# A minibinder against uroporphyrinogen-III synthase

The starting design is an 81-residue minibinder that lays its third helix against uroporphyrinogen-III synthase from Roseovarius. All structures here are modelled, and the effect of each change is inferred from those models, not measured.

Target sequence: MLPTILIIRPEEAAIRFEQELIARFGADLRILRAPAMRMEFLSPQVKWVSINTLVFTSHVAVQAFAALTDDRAFACYAVGSTTATAARAIGLDPVDCKGDAAELVKVLLAARPQLPALYLRGEHVSEDIAAKLDQSGITVQSAIVYRQHAKRLTSEAKDLLQSANPVIVPLMSARSSRLLFDQANPAAQIYPVAISNKVAATVPEAYSAQLRTALKPNLQAVLDEVAKQIRDVKRLEGL

Starting design: MRRDFSSYTDEELFAIAQALKENPSLSSQVDPELIGDLEAILYELEQRRKRAGYRDPALLALFFFFFNVLNDLTGGDDDDD

Folding the sequences together gives this model.
Amino acid sequence: MLPTILIIRPEEAAIRFEQELIARFGADLRILRAPAMRMEFLSPQVKWVSINTLVFTSHVAVQAFAALTDDRAFACYAVGSTTATAARAIGLDPVDCKGDAAELVKVLLAARPQLPALYLRGEHVSEDIAAKLDQSGITVQSAIVYRQHAKRLTSEAKDLLQSANPVIVPLMSARSSRLLFDQANPAAQIYPVAISNKVAATVPEAYSAQLRTALKPNLQAVLDEVAKQIRDVKRLEGL
Amino acid sequence: MRRDFSSYTDEELFAIAQALKENPSLSSQVDPELIGDLEAILYELEQRRKRAGYRDPALLALFFFFFNVLNDLTGGDDDDD
């Protein structure tokens, strides 16, 4: 059986990713789009004048913040480079913690920033840094400024994942991976391609033997591993 | 070398954004200069936003549109970080 590539990215990114697949592998490849989530920006009420420090773990939260206020007189901490770049571009002066949530917590504890601090976050986070900071004596307020709505897979994608068809799934985020595997039939023949080790860690153990992880967290490195999955599936299927 | 978009009007940059929004397939890698152009557009928009004191909502929206397109092409979706 020829493999199907299932794209679970948000709609606009999924369309762009499909075009990259077609450009690389040709138009004969079977591709199905079934976004696992959609994004919604939120407008919580915040007393900005009472906040001295901002904390961001996602560039999406920075974008949401920029729409909520023109105020820029804050100390600012960003978990990593993508988030820091977004924050700088909107006129903040972020400390780039160059890491993950654990490193961000360490930086905040060492810096002892001017309080109150506000953690601008999505509705779902892999790690609640406010709880960790509170345990260390730093009380950080939270504002949920965006929501990633879980989407049920389309009927076509559900049928595909209940079939004997081999399914290659590029996984570009931990949240998307969890949403897929929460909905997938346990018997589905999934050949996952993770963009990073962080995303790879979300893949169920049952799929560890066929999991491939990109050598670099970028589109080209993901496509290189997709190419290998296509060849491996074709060989296993006698094609 | 980065291309220079300083001579493009805001309306011309908006038109590029609208073309990409209406035709997402135009951002495919069949145009190998697209990554460089997006980086140059983002640089120019950052300069314009600085000159506007970061108070122009249209420039902000335009910046994040191109930022998200570039991020989609050169990395993955941001996780929950």

On that helix, the binder's Leu60, Phe63, Phe64 and Phe67 cover target helices spanning His59 to Ala66 and Thr82 to Ile90. Binder Asp72 pairs with target Arg9 and Arg16, an aspartate-rich tail reaches target Thr57, Ser58 and Met172, and the loop around binder Pro24 rests near target Ile15 and Gln19. Each mutant is built from and compared with the template, the best design so far.

## P24A, S28D and D77L

Binder Pro24 and Ser28 lie against target Ile15 and Gln19, respectively, while Asp77 forms a salt bridge with target Arg9 and touches Met172. Predicted binding is greatly reduced. No reliable pose emerges. Removing the charge beside Arg9 may contribute, but the three effects cannot be separated.

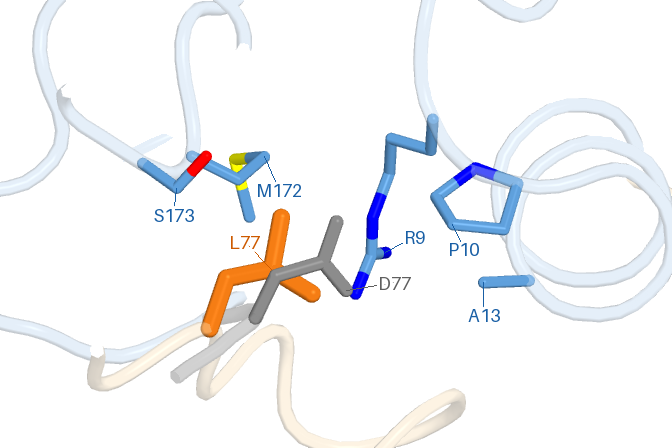
D77L laid onto the template's pose, with the old side chain gray, the new one orange, and target residues including Arg9 and Met172 blue. Throughout, dashed lines are the polar contacts of just the one model drawn; only those that persist from model to model count as bonds in the text.

## D80T

Asp80, in the binder's tail, hydrogen-bonds to target Ser126. With threonine, predicted binding is unchanged. Thr80 bonds to target Thr57 and Ser126, largely through backbone atoms, which may explain why the charge is dispensable.

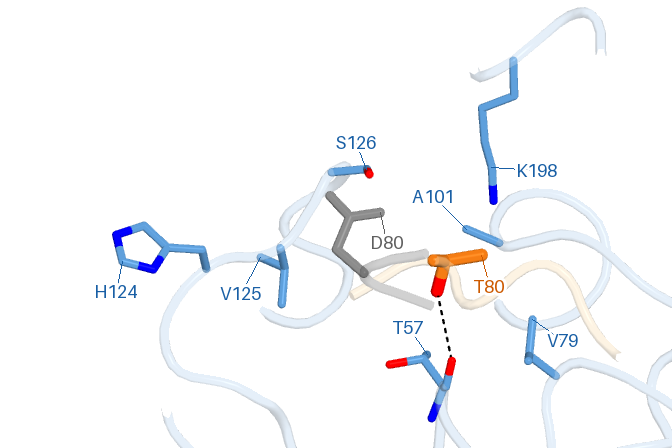
D80T with target Thr57, Val125 and Ser126.

## R55L, F64M and D72S

Binder Arg55 grazes target Asp70, Phe64 nestles among target Val62, Gln63, Ala86 and Ile90, and Asp72 pairs with target Arg9 and Arg16. This mutant comes out far behind in the prediction. Its placement is uncertain, and the cost could lie in the lost ring, the lost charges or both.

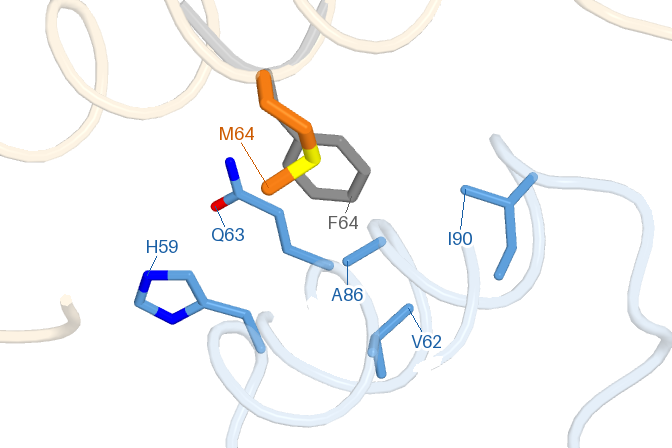
F64M laid onto the template's pose, with target Val62, Gln63, Ala86 and Ile90.

## K21R, Y54E and L60W

Binder Lys21 just reaches target Glu12, Tyr54 covers target Ile90 and Gly91, and Leu60 meets target Ala66. The set is predicted to weaken binding. The model cannot place it with confidence. Glutamate may suit the nonpolar surface poorly, or tryptophan may be too bulky, but neither is tested alone.

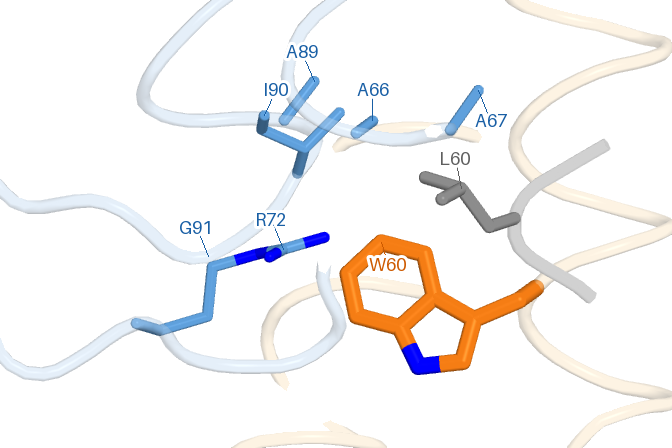
L60W with target Ala66, Arg72 and Ile90.

## F64L

This change alone replaces the binder ring that sits among target Val62, Gln63, Ala86 and Ile90. It ranks far worse. No dependable pose remains, suggesting that hydrophobicity is not enough: leucine probably cannot fill the space between the two target helices as a broad, flat ring does.

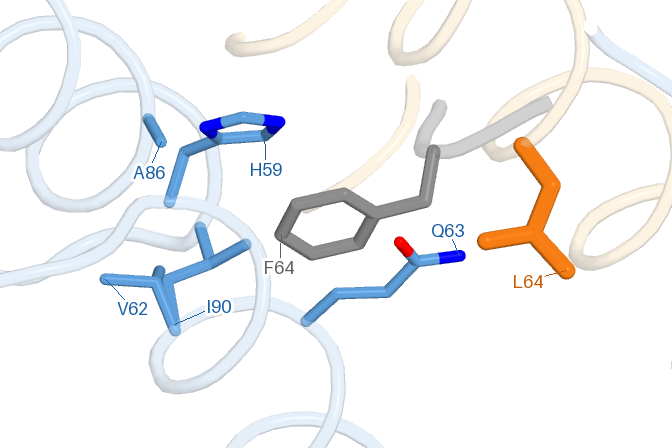
F64L with target Val62, Gln63, Ala86 and Ile90.

## V30F, F67L and D72Y

Binder Val30 has no consistent target contact, Phe67 lies on target His59, Thr82 and Ala86, and Asp72 pairs with target Arg9 and Arg16. The mutant ranks level with the template. In a shifted pose, Phe30 still lacks a partner, Leu67 keeps the same neighbors, and Tyr72 leans on both arginines and target Leu219. This packing, or a new salt bridge from binder Glu46 to target Arg88, may offset the lost ion pairs.

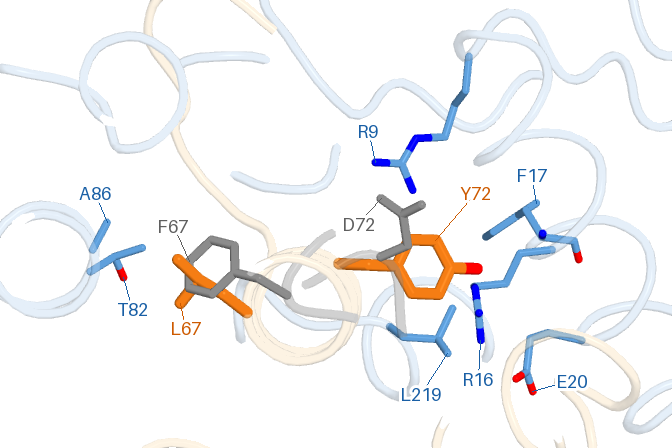
D72Y and F67L with target Arg9, Arg16, Thr82, Ala86 and Leu219.

## V69F

Val69, on the binder's third helix, only brushes target Arg16. Phenylalanine makes no appreciable difference to predicted binding. The ring does settle against Arg16, but binder loop contacts with target Ile15 and Glu20 disappear, perhaps cancelling any gain.

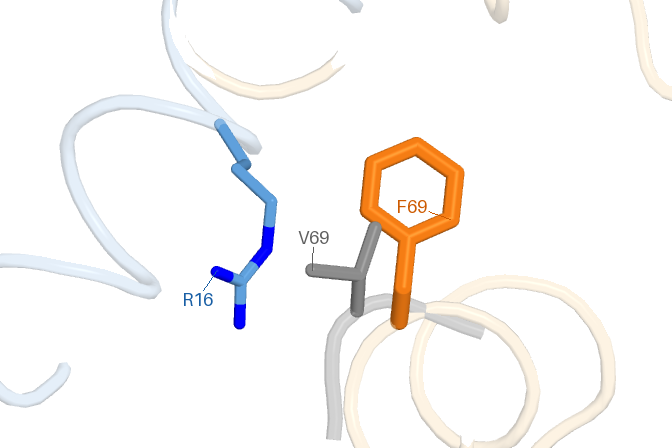
V69F with target Arg16.

## F64Y

Tyrosine adds a hydroxyl to the binder ring lodged by target Val62, Gln63, Ala86 and Ile90. Predicted binding is reduced, though less than with leucine. The pose is again uncertain. The site probably favors a ring but has little room, or no partner, for a polar tip.

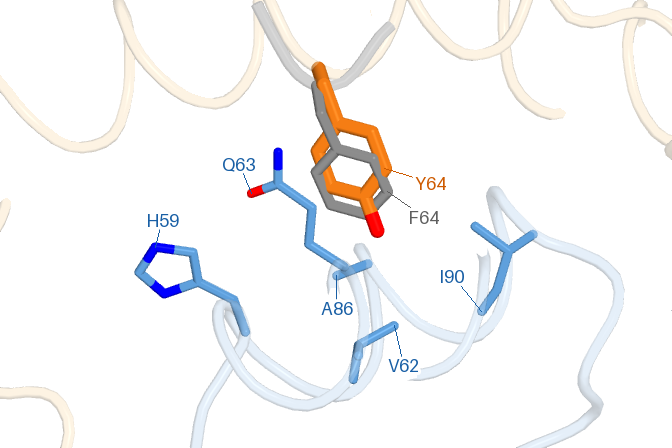
F64Y with target Val62, Gln63, Ala86 and Ile90.

## N68D

Binder Asn68 lightly touches target His59 and Gln63. Aspartate is predicted to strengthen binding, and this mutant becomes the template. Asp68 makes only glancing contact with target Arg16 and His59. Elsewhere, binder Tyr54 gains target Asp70 and Arg72, while the loop around binder Pro24 loses contacts. A negative charge near Arg16 may help, but the local contacts do not clearly explain the gain.

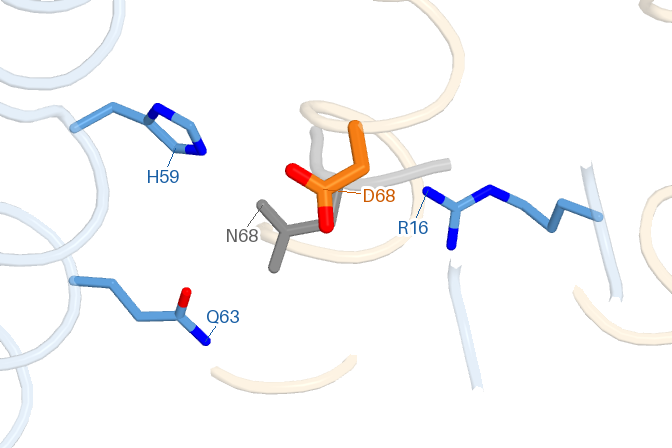
N68D with target Arg16, His59 and Gln63.

## Q29R, R49I and N71H

Binder Gln29 and Asn71 skim target Gln220 and Thr82, respectively, and Arg49 sits close to target Arg72. The mutant comes out ahead in the prediction, so all three changes enter the template. Arg29 has no stable partner, Ile49 grazes target Ala89, and His71 stays near Thr82. The pose shifts, bringing binder Tyr54 onto target Ile90 and Gly91, and Arg55 onto target Asp70. Relief of arginine–arginine repulsion is a plausible cause, though no change is isolated.

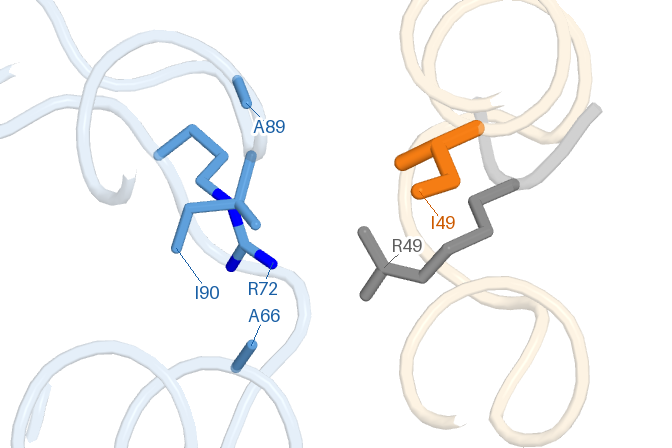
R49I with target Ala66, Arg72, Ala89 and Ile90.

## L73I

Binder Leu73 has marginal contact with target Glu20 and Leu219. Predicted binding holds steady. Isoleucine keeps only a light touch on Leu219, so side-chain branching probably matters little at this edge.

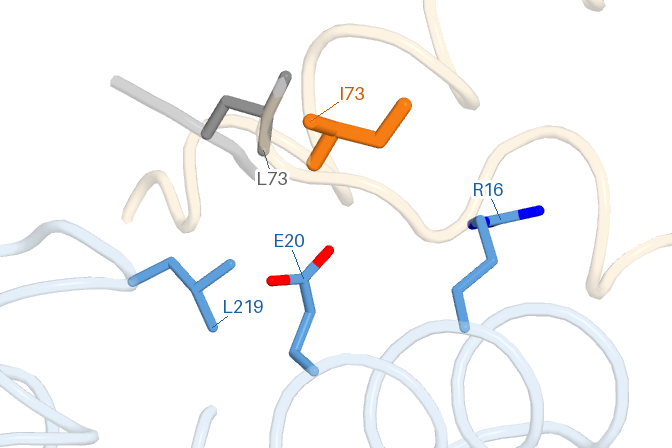
L73I with target Arg16, Glu20 and Leu219.

## D68L

In the current template, binder Asp68 hydrogen-bonds to target His59. The leucine mutant ranks about the same. Leu68 merely brushes target His59 and Gln63, while binder His71 now rests on His59 and may compensate. In this background, the acid appears unnecessary.

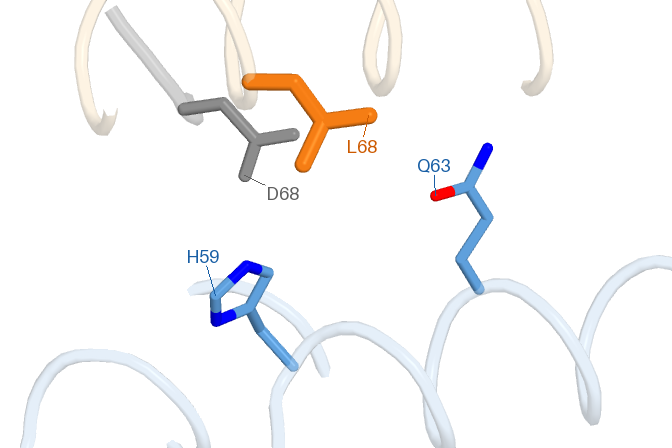
D68L with target His59 and Gln63.

## P24R

Binder Pro24 now lies against target Ile15, Arg16 and Gln19. Arginine leaves predicted binding unchanged. It finds no lasting contact, and binder Asn23 takes over at Gln19, suggesting an adaptable loop that contributes little.

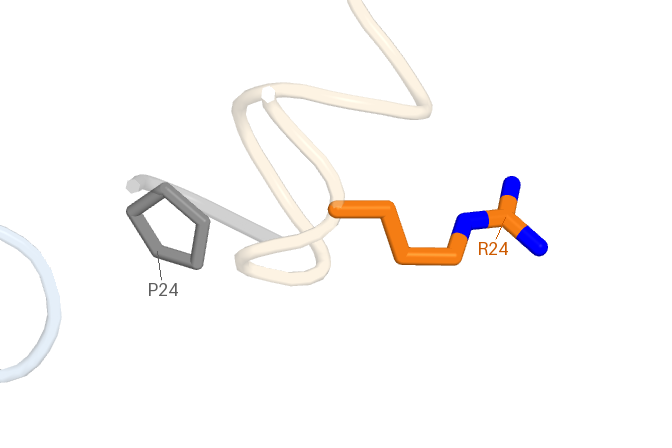
P24R with the template laid onto the new pose; no target residue is close enough to be drawn.

## G53A, D68I and D80F

Binder Gly53 grazes target Asp70, while Asp68 and Asp80 hydrogen-bond to target His59 and Ser58, respectively. The prediction puts this mutant on a par with the template. Ala53 loses contact, Ile68 touches only lightly, and binder His71 again meets His59. Phe80 lies on target His59 and Val60, with a backbone bond to target Tyr146. Packing may be replacing the lost polar contacts.

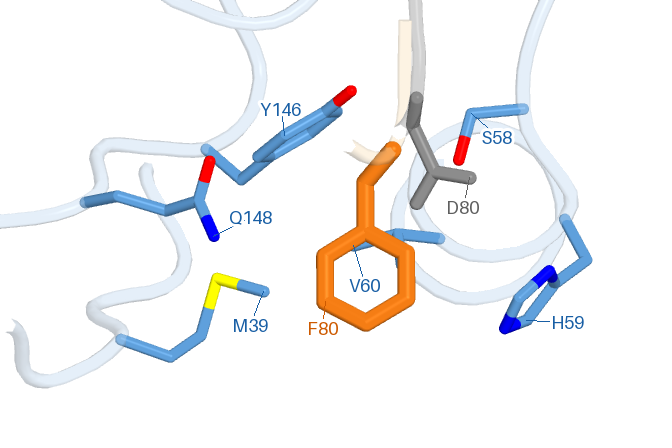
D80F with target Ser58, His59, Val60 and Tyr146.

## P24S, G53A and F63L

Binder Pro24 rests on target Ile15, Arg16 and Gln19, Gly53 is beside target Asp70, and Phe63 covers target Ala89. Predicted binding is essentially unaffected. Ser24 loses the proline's contacts and binder Asp68 loses its hydrogen bond, but Ala53 stays near Asp70 and Leu63 still reaches Ala89. A smaller hydrophobic residue seems sufficient over that alanine.

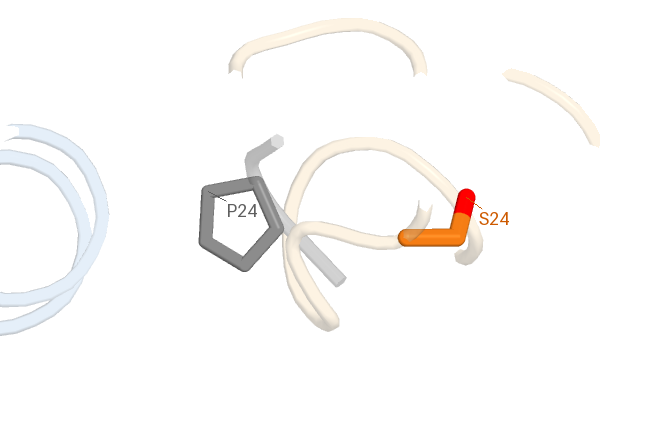
P24S with the template laid onto the new pose; no target residue lies near enough to appear.

## K21Q, P24V and F65H

Binder Lys21 skims target Glu12, Pro24 contacts target Ile15, Arg16 and Gln19, and Phe65 has no regular partner. The mutant ranks neither better nor worse. In a shifted pose, Gln21 meets target Arg16, Val24 grazes target Glu20 and Gln220, and His65 hydrogen-bonds to target Glu12. Binder Asp78 loses target Arg9 and Met172, so gains and losses may balance.

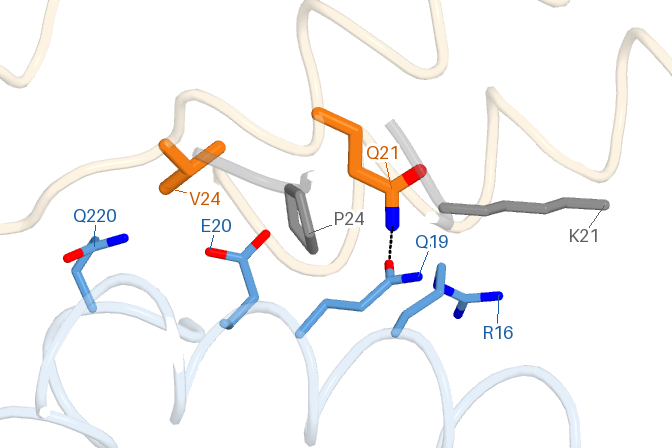
P24V and K21Q with the template laid onto the new pose, showing target Arg16, Gln19, Glu20 and Gln220.

## V69Y

Binder Val69 still has only slight contact with target Arg16. With tyrosine, predicted binding is improved, and the change is kept. Tyr69 lies against Arg16, and its electron-rich ring may suit the positive charge. Phenylalanine made the same contact without a gain, but in an earlier template, so either the hydroxyl or the background could account for the difference.

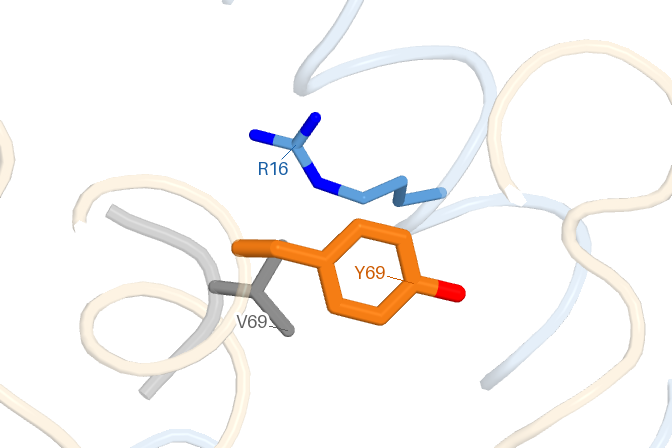
V69Y with target Arg16.

## The resulting design

The best design carries Q29R, R49I, N68D, V69Y and N71H. It ranks far better than the start, with a confidently predicted interface.

Sequence: MRRDFSSYTDEELFAIAQALKENPSLSSRVDPELIGDLEAILYELEQRIKRAGYRDPALLALFFFFFDYLHDLTGGDDDDD

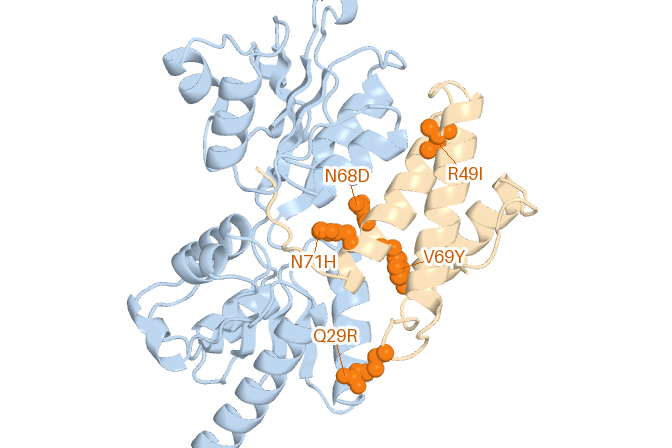
The whole complex, with the target pale blue, the binder pale orange and side chains that differ from the start as orange spheres.

## What the target wants

The predictions favor an interface carried by the binder's third helix, above all by Phe64 among target Val62, Gln63, Ala86 and Ile90. Leucine and tyrosine are both best avoided there. Nearby binder positions 63 and 67 keep their contacts as either phenylalanine or leucine, with leucine tested only alongside other changes.

Around target Arg9 and Arg16, the favored design has Tyr69, Asp72 and an acidic tail, with Asp68 beside target His59. Individual acids can give way: position 68 later accepts leucine, and 72 accepts tyrosine in one combination. Binder positions 24, 73 and 80 are also tolerant.

Less certainly, because the evidence comes from combined changes, the predictions favor keeping the binder's Tyr54 and Leu60 on the surface around target Ala66 and Ile90, keeping its Arg55 beside target Asp70, and avoiding a positive charge at position 49, next to target Arg72.